The target is HspR, a MerR-family transcriptional regulator from Micrococcales that represses heat-shock genes; the chain shown may be one domain of it.

Target sequence: MDADTPVFAIAAAAKLSGLHPQTLRQYDRIGLVVPGRTPGGSRRYSHRNIEQLREVAQLSSEGVSLPAIARLLDLEDENRMLRDRVIALESALRAERENRPGVRVFAAGAAGVVPMPTGRRIRRSTELVLWSPRSGA

The binder is a nanobody of 119 residues, numbered here sequentially along the chain rather than by an antibody scheme.

Starting design: EVQLVESGGGVVQPGGSLRLSCAASGSIFSLYSMAWYRQAPGKQRELVALILTDGTKASADSVKGRFTISRVNAKDTVYLQMNSLRPEDTALYYCYMLRLRGLSESHYWGQGTLVTVSS

Predicted complex (target, then binder):
């Protein structure tokens, strides 16, 4: 989310990624790492873009072709979008359940009927932290 | 559970200094890039500084020359040295860490530490 905010001009992004600015332009043109733009058309790279540039450089140095790297980045983008949608849907479901009027589950027992709250314990994570084989962690 | 805990915020006069710390736990800290963000009342959260796993770093133009990010991997801690503080630096400061490797992204936010610069 905030890591997607475009901040760095191409010179700073080149320094941070260890790549030449012309390589950054090439990666933009082929759709491999696409930065945001200012209203004046200047490229602006986000924190996530810097990490993408570094990952591309690492994979390229290991002999992975640029088309293969592009596919990997596309899959990660789709995965992130799907995770965000799941979080949004879980939040919407929780809100719908909390907006249901006064539905309380009563447990019957030897001491009689007791009200149980309809509220639910909410487990919220901004990310499901998953180990990945490529991360080494 | 991964946790980021910021500390070092407080009230300081213009021109003063503060050092923020962010201690990480529950992860392999050295594998993450680290950043400080801030959010002033009524404004969007903005990047202040970032430091990569190899120590390469950058600051936003608004704080360049005044704020310095650093990290000590042996302590799982990132720091923000803030010098020459101005009233416009008043904000809630958040620690953030990010890793992207292959098909996997991991990121975490701290709870924030308040910095108030007032005369």
């Amino acid at each position: 989310m905030d890591a997607d905010t475009p901040v760095f001009a191409i010179a700073a992004a080149a320094k941070l990624s260890g790549l030449h600015p012309q390589t950054l332009r090439q990666y933009d043109r082929i759709g491999l790492v696409v930065p945001g733009r200012t209203p004046g058309g200047s490229r602006r790279y986000s924190h996530r873009n810097i990490e993408q540039l570094r990952e591309v450089a690492q994979l390229s140095s290991e002999g992975v072709s640029l088309p293969a790297i592009a596919r990997l980045l596309d899959l990660e983008d789709e995965n992130r979008m799907l995770r965000d949608r799941v979080i949004a849907l879980e939040s919407a479901l929780r809100a719908e359940r909390e907006n249901r009027p006064g539905v309380r589950v009563f447990a019957a027992g030897a001491a009689g009927v007791v009200p149980m709250p309809t509220g639910r314990r909410i487990r919220r994570s901004t990310e499901l932290v998953l180990w990945s084989p490529r991360s080494g962690a | 559970e991964v946790q980021l805990v910021e500390s070092g915020g407080g009230v300081v006069q213009p021109g003063g200094s503060l050092r923020l710390s962010c201690a990480a736990s529950g992860s392999i800290f050295s594998l993450y890039s680290m950043a400080w963000y801030r959010q002033a009342p009524g404004k969007q959260r903005e990047l202040v500084a970032l430091i990569l796993t190899d120590g390469t770093k950058a600051s936003a133009d608004s704080v360049k020359g005044r704020f310095t990010i650093s990290r000590v991997n042996a302590k799982d801690t990132v720091y923000l040295q803030m010098n020459s503080l101005r009233p416009e630096d008043t904000a809630l400061y958040y620690c953030y860490m990010l890793r992207l490797r292959g098909l996997s992204e991991s990121h975490y936010w701290g709870q924030g530490t308040l910095v108030t610069v007032s005369s």

Every structure and every verdict below is a prediction model's reading of the interface, not a laboratory measurement.

In the starting design, the nanobody lies mostly against helices of the target. In CDR2, L52 packs on the target's L16, I50 and R54, L50 on F8 and H47, and T56 and A58 on L16, while D54 forms a salt bridge with the target's R54. In CDR3, Y96 packs on A3 and H47, L98 on H47 and E51, L100 on E51, Q52 and E76, and L103 on L72. E105 pairs with the target's R48 and R80, although it also sits near the like-charged E76. S33 in CDR1 hydrogen-bonds to H47 and E51. Framework residues add an edge: R45 forms a salt bridge with the target's D2, and L47 packs on V7 and F8. The site is thus a mixture of greasy patches and charged residues of both signs.

## L52P/L98I/E105Y

This variant makes three replacements in the starting design, which is the current lead. L52 packs on the target's L16, I50 and R54; L98 packs on H47 and E51; E105 forms salt bridges with R48 and R80.

Predicted binding is greatly reduced, and the lead stays as it is. The model settles on no trustworthy arrangement, so the new contacts cannot be read. Tyrosine at 105 has no negative charge to offer R48 and R80, which may contribute, but the three effects cannot be separated.

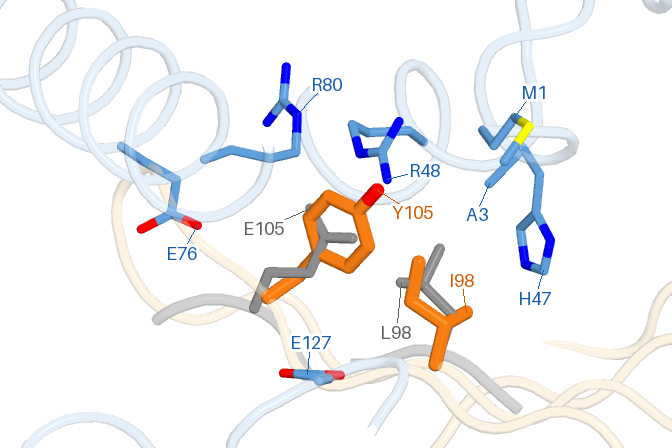
Close-up of E105Y and L98I, laid onto the earlier design's pose, with old side chains gray, new ones orange and the target's residues, including H47, R48 and R80, blue. These views use one predicted model apiece and draw its polar contacts as dashes; the description keeps to bonds found in a majority of the models.

## L52Y/T56D/H107R

Two of these replacements fall in CDR2, where L52 packs on the target's L16, I50 and R54 and T56 packs on L16. The third is in CDR3, where H107 only grazes R48.

The combination is predicted to be strongly deleterious, and the starting design remains the current lead. Again the model offers no reliable pose to inspect. A likely factor is D56, which brings a charge to a spot where the old residue rests on nonpolar L16, though the variant does not isolate it.

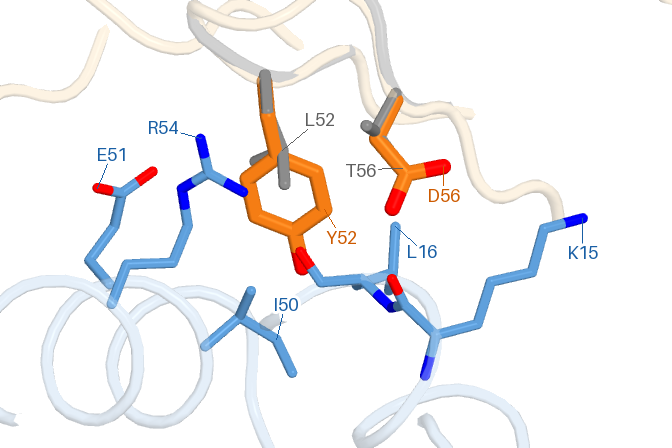
Close-up of L52Y and T56D, laid onto the earlier design's pose, with the target's K15, L16, I50, E51 and R54.

## R99E/L100P/S106G

All three replacements are in CDR3. L100 packs on the target's E51, Q52 and E76, whereas R99 and S106 have no lasting contact with the target.

Predicted binding falls sharply, and the current lead is kept. With no dependable placement of the variant, its contacts remain unknown. Proline has a smaller side chain than leucine, so lost packing at 100 may be part of the cause; the changes at 99 and 106 cannot be excluded.

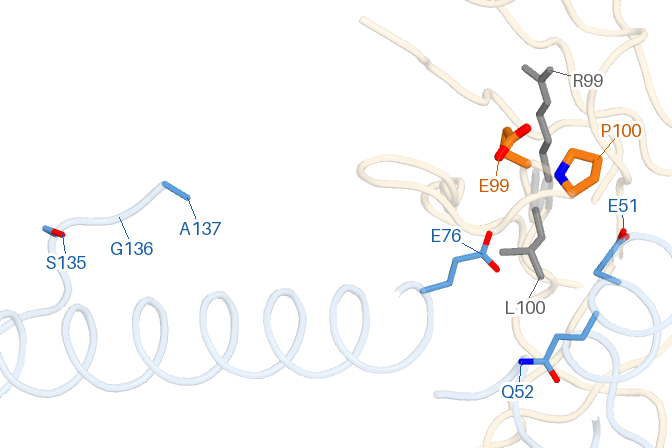
Close-up of L100P and R99E, with the target's E51, Q52 and E76 among the residues drawn.

## T56V/R101G/S104D

Here T56, which packs on the target's L16, becomes valine. In CDR3, R101 lightly touches E55 and S104 lightly touches E76; they become glycine and aspartate.

Predicted binding is improved, and this variant becomes the current lead. V56 still packs on L16, G101 makes slight contact with E76, and D104 comes near R83. The pose shifts: H107 now packs on the target's M1, while L98 loses its packing on E51, L103 its packing on L72, and G102 its backbone hydrogen bond to E55. A negative charge at 104 near positive R83 is one plausible benefit, but the replacements act together and none can be credited alone.

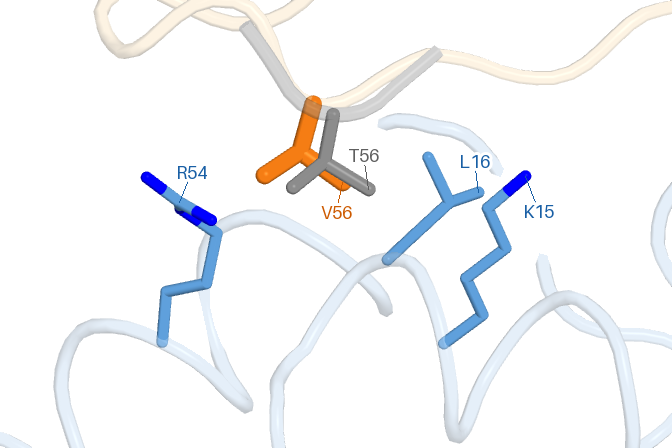
Close-up of T56V, with the target's K15, L16 and R54.

## G102N

A single replacement turns G102, in CDR3, into asparagine. In the current lead this glycine has only marginal contact with the target's E55 and E76.

The change is predicted to be beneficial, and the variant is carried forward as the current lead. N102 itself does little, just touching E55. The gains appear elsewhere: R45 packs on the target's D2, L47 on H47, and L50 on I50. Because the edit stands alone, the improvement belongs to it, but its own contacts do not explain why.

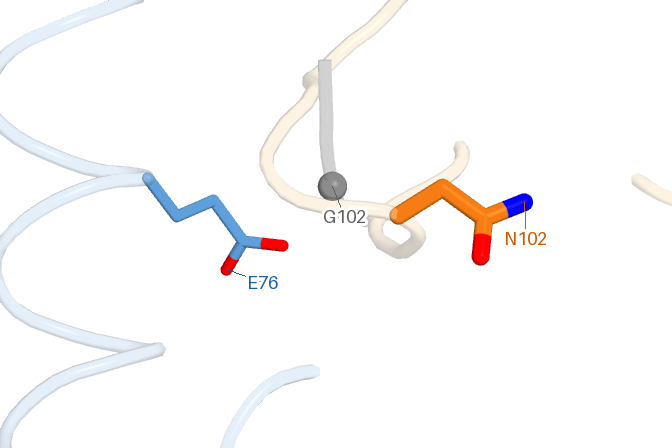
Close-up of G102N, with the target's E76.

## D104E/E105D

This variant exchanges the two neighboring acids of CDR3. In the current lead, D104 forms a salt bridge with the target's R83. E105 forms salt bridges with R48 and R80, packs on R80, and makes a backbone hydrogen bond to R83.

Predicted binding is much reduced, and the lead is unchanged. E104 keeps its salt bridge with R83 and also packs on it, but D105 retains only the one with R48. Packing by R45 on D2, L47 on H47 and L50 on I50 also disappears. Aspartate is shorter than glutamate, which probably accounts for the lost reach to R80, though both positions changed at once.

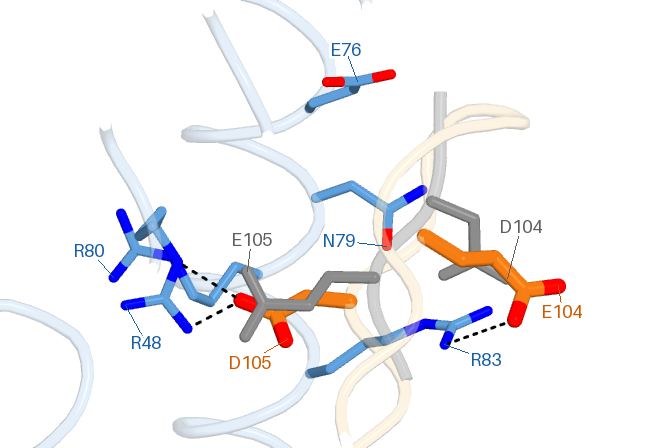
Close-up of E105D and D104E, with the target's R48, E76, N79, R80 and R83.

## V56L

V56, in CDR2, packs on the target's K15 and L16. This variant makes it leucine and changes nothing else.

Predicted binding is essentially unchanged, so the current lead keeps its place. L56 still packs on L16 but no longer on K15. Y37 gains a hydrogen bond to the backbone of D2, while L50 loses its packing on L16 and I50, and K57 its backbone hydrogen bond to K15. Both side chains are nonpolar, which fits a position that accepts either.

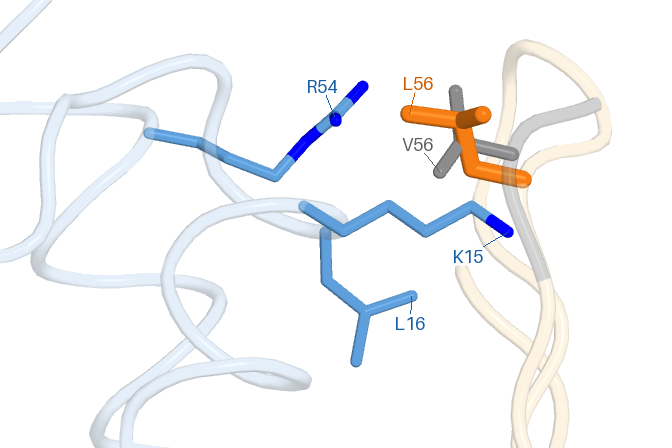
Close-up of V56L, with the target's K15, L16 and R54.

## Y96S/D104N

Y96 packs on the target's A3 and H47, and D104 forms a salt bridge with R83. They become serine and asparagine.

The pair is predicted to be deleterious, and it is not carried forward. S96 has no lasting contact with the target, and N104 holds R83 by a hydrogen bond instead of a salt bridge. H107 now packs on A3, evidently without making up the difference. Serine lacks tyrosine's large aromatic ring, a probable source of the lost packing, but the share owed to each replacement is unknown.

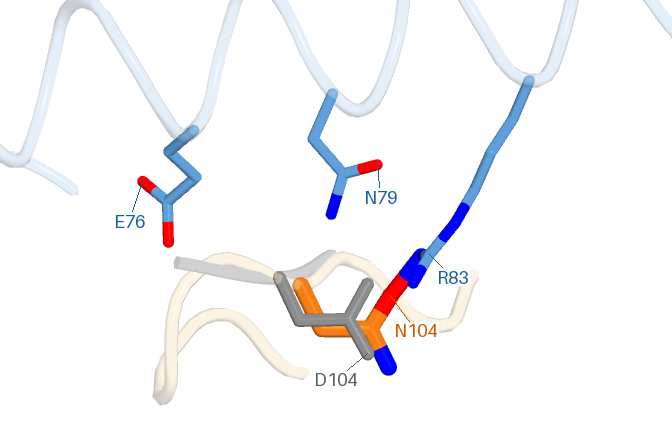
Close-up of D104N, with the target's E76, N79 and R83.

## Y96W/L100R/L103Q

Three CDR3 residues change together. Y96 packs on the target's A3 and H47, and L100 on E51, Q52 and E76. L103 packs on L72 and L75 and makes a backbone hydrogen bond to N79.

Predicted binding drops heavily, leaving the current lead in place. The model gives no pose firm enough to interpret. Glutamine is polar where leucine meets the nonpolar L72 and L75, a reasonable suspect, but nothing here separates it from the other two.

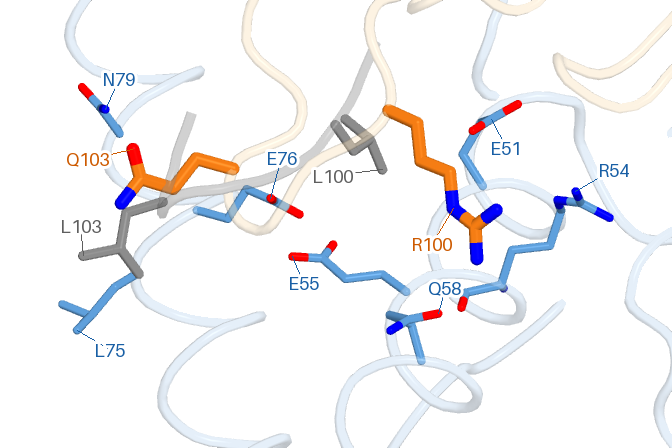
Close-up of L100R and L103Q, laid onto the earlier design's pose, with the target's E51, Q58, L75, E76 and N79 among the residues drawn.

## L50T/G101P/L103I

L50 packs on the target's F8, L16, H47 and I50. G101 makes a backbone hydrogen bond to E76, and L103 packs on L72 and L75 with a backbone hydrogen bond to N79.

The three replacements together are predicted to be neutral, and the current lead stays. T50 packs only on F8 and L16, P101 has no lasting contact, and I103 just reaches R83. The pose shifts: S33 loses its hydrogen bonds to H47 and E51, while Y37 gives up packing on D2 for packing on M1 and V7 and a hydrogen bond to H47. The new contacts may offset the lost ones, but the contacts alone do not settle it.

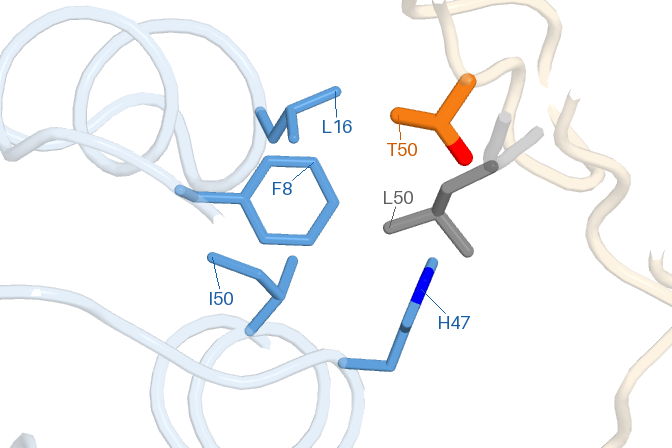
Close-up of L50T, with the target's F8, L16, H47 and I50.

## L50F/G101S

The same two CDR2 and CDR3 positions receive different residues: L50, packed on the target's F8, L16, H47 and I50, becomes phenylalanine, and G101, with its backbone hydrogen bond to E76, becomes serine.

Predicted binding is far weaker, and the lead does not change. F50 touches all four residues its predecessor did, and N102 gains a backbone hydrogen bond to E55. However, S101 only skims E55 and E76, L47 loses H47, and L52 loses L16 and I50. Phenylalanine's greater bulk may disturb these neighbors, although G101S could also contribute.

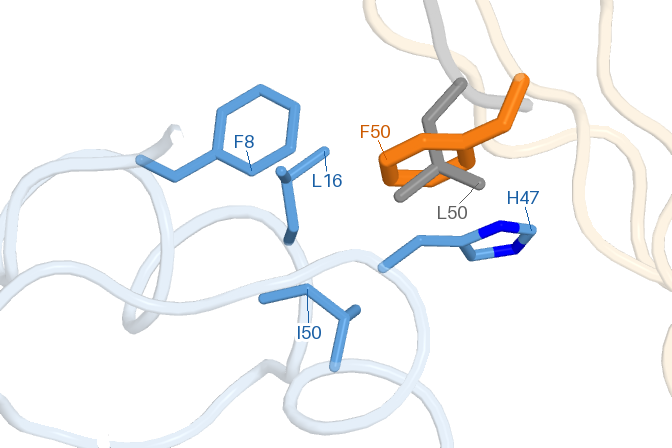
Close-up of L50F, with the target's F8, L16, H47 and I50.

## L52W

L52 packs on the target's L16, I50 and R54. Tryptophan replaces it, alone.

This is predicted to be strongly deleterious, so the current lead stands. W52 actually gains contacts, packing on L16, H47, I50 and R54 and hydrogen-bonding to E51. Meanwhile L47 loses V7 and H47, and L50 loses L16. The large side chain probably crowds its neighbors, a reminder that more contacts at one residue need not mean a better interface.

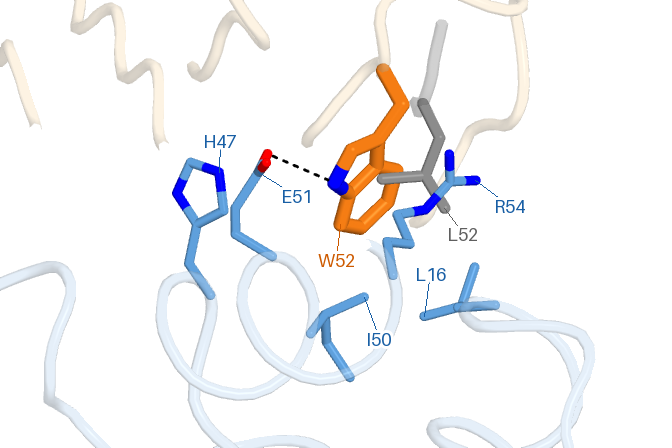
Close-up of L52W, with the target's L16, H47, I50, E51 and R54.

## L52V/K57S

L52, with its packing on the target's L16, I50 and R54, becomes valine. K57, which makes a backbone hydrogen bond to K15, becomes serine.

Predicted binding is improved, and the variant becomes the current lead. V52 packs on R54 alone, S57 keeps the backbone hydrogen bond to K15, and T53 gains a hydrogen bond to R54. Valine is smaller than leucine but still nonpolar, which may suit a tight spot; even so, the contacts do not fully explain the gain, and the two replacements are not separated.

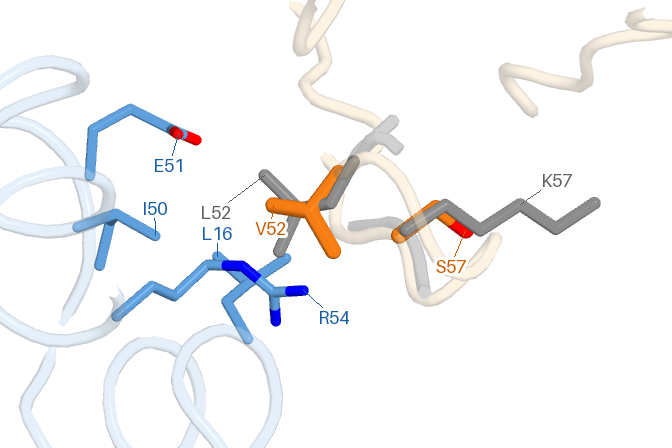
Close-up of L52V and K57S, with the target's L16, I50, E51 and R54.

## Y96R/D104N

Y96 packs on the target's A3 and H47, and D104 forms a salt bridge with R83. They become arginine and asparagine.

Predicted binding is greatly reduced, and the current lead is retained. R96 merely brushes D2 and A3, and N104 makes a hydrogen bond to R83 in place of the salt bridge. Arginine is not aromatic, and it carries a charge into a place where tyrosine packs, which may be costly; D104N clouds the attribution.

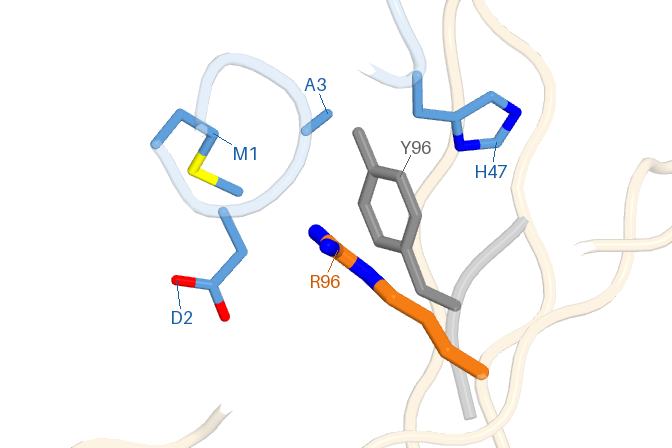
Close-up of Y96R, with the target's M1, D2, A3 and H47.

## L98E

L98 packs on the target's H47 and E51. Glutamate takes its place as the only replacement.

The change is predicted to be strongly deleterious, and the current lead holds. E98 forms a salt bridge with R48, but the old packing is gone. S33 loses its hydrogen bond to H47, L47 its packing on H47, and L50 its packing on L16. A negative charge where leucine meets the target's own E51 is a likely penalty that one new salt bridge does not repay.

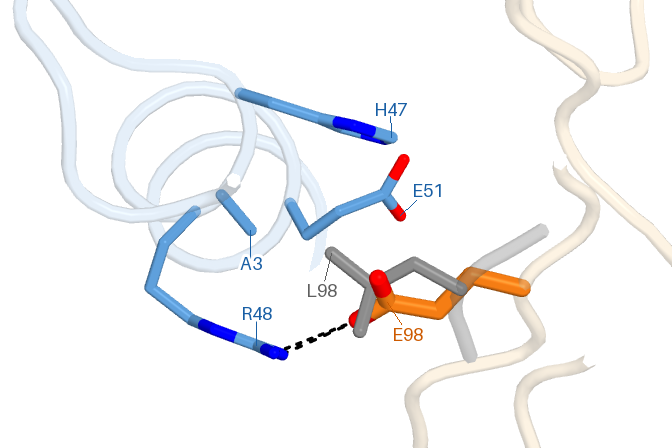
Close-up of L98E, with the target's A3, H47, R48 and E51.

## The best design and what the target wants

The overall best is the L52V/K57S variant, which differs from the starting design by L52V/T56V/K57S/R101G/G102N/S104D. Its predicted binding is far better than the start's.

Best design: EVQLVESGGGVVQPGGSLRLSCAASGSIFSLYSMAWYRQAPGKQRELVALIVTDGVSASADSVKGRFTISRVNAKDTVYLQMNSLRPEDTALYYCYMLRLGNLDESHYWGQGTLVTVSS

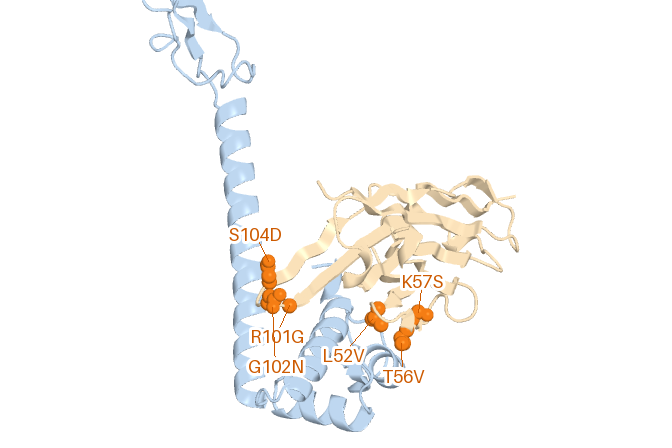
The whole final complex, with the target pale blue, the binder pale orange and the side chains that differ from the start shown as orange spheres.

The predictions favor a compact, nonpolar CDR2 against the target's F8, L16 and I50. Position 56 accepts valine or leucine. Position 52 does best as valine, tested alongside K57S, and tryptophan there is harmful on its own. At 50, leucine is a sound choice: threonine is tolerated in one combination, while phenylalanine appears in a poor one.

In CDR3, position 98 should stay nonpolar, since glutamate alone is damaging. Y96 looks valuable against A3 and H47, and L100 against E51 and Q52, though every test of either came with other changes. Position 103 seems to want a nonpolar side chain: isoleucine is tolerated in combination, whereas glutamine occurs in a failed one.

The target's arginines call for acids. The favored pattern is aspartate at 104 facing R83 and glutamate at 105 facing R48 and R80, again with joint edits limiting certainty. Asparagine at 102 helps by itself, for reasons the contacts leave open.

S33, R45 and D54 also make polar or charged contacts in the best design, with H47 and E51, D2, and R54 respectively. They were never replaced, so their importance is untested. What to avoid, on these predictions, is excess bulk at 52, negative charge at 98, and judging a replacement only by the number of contacts it makes.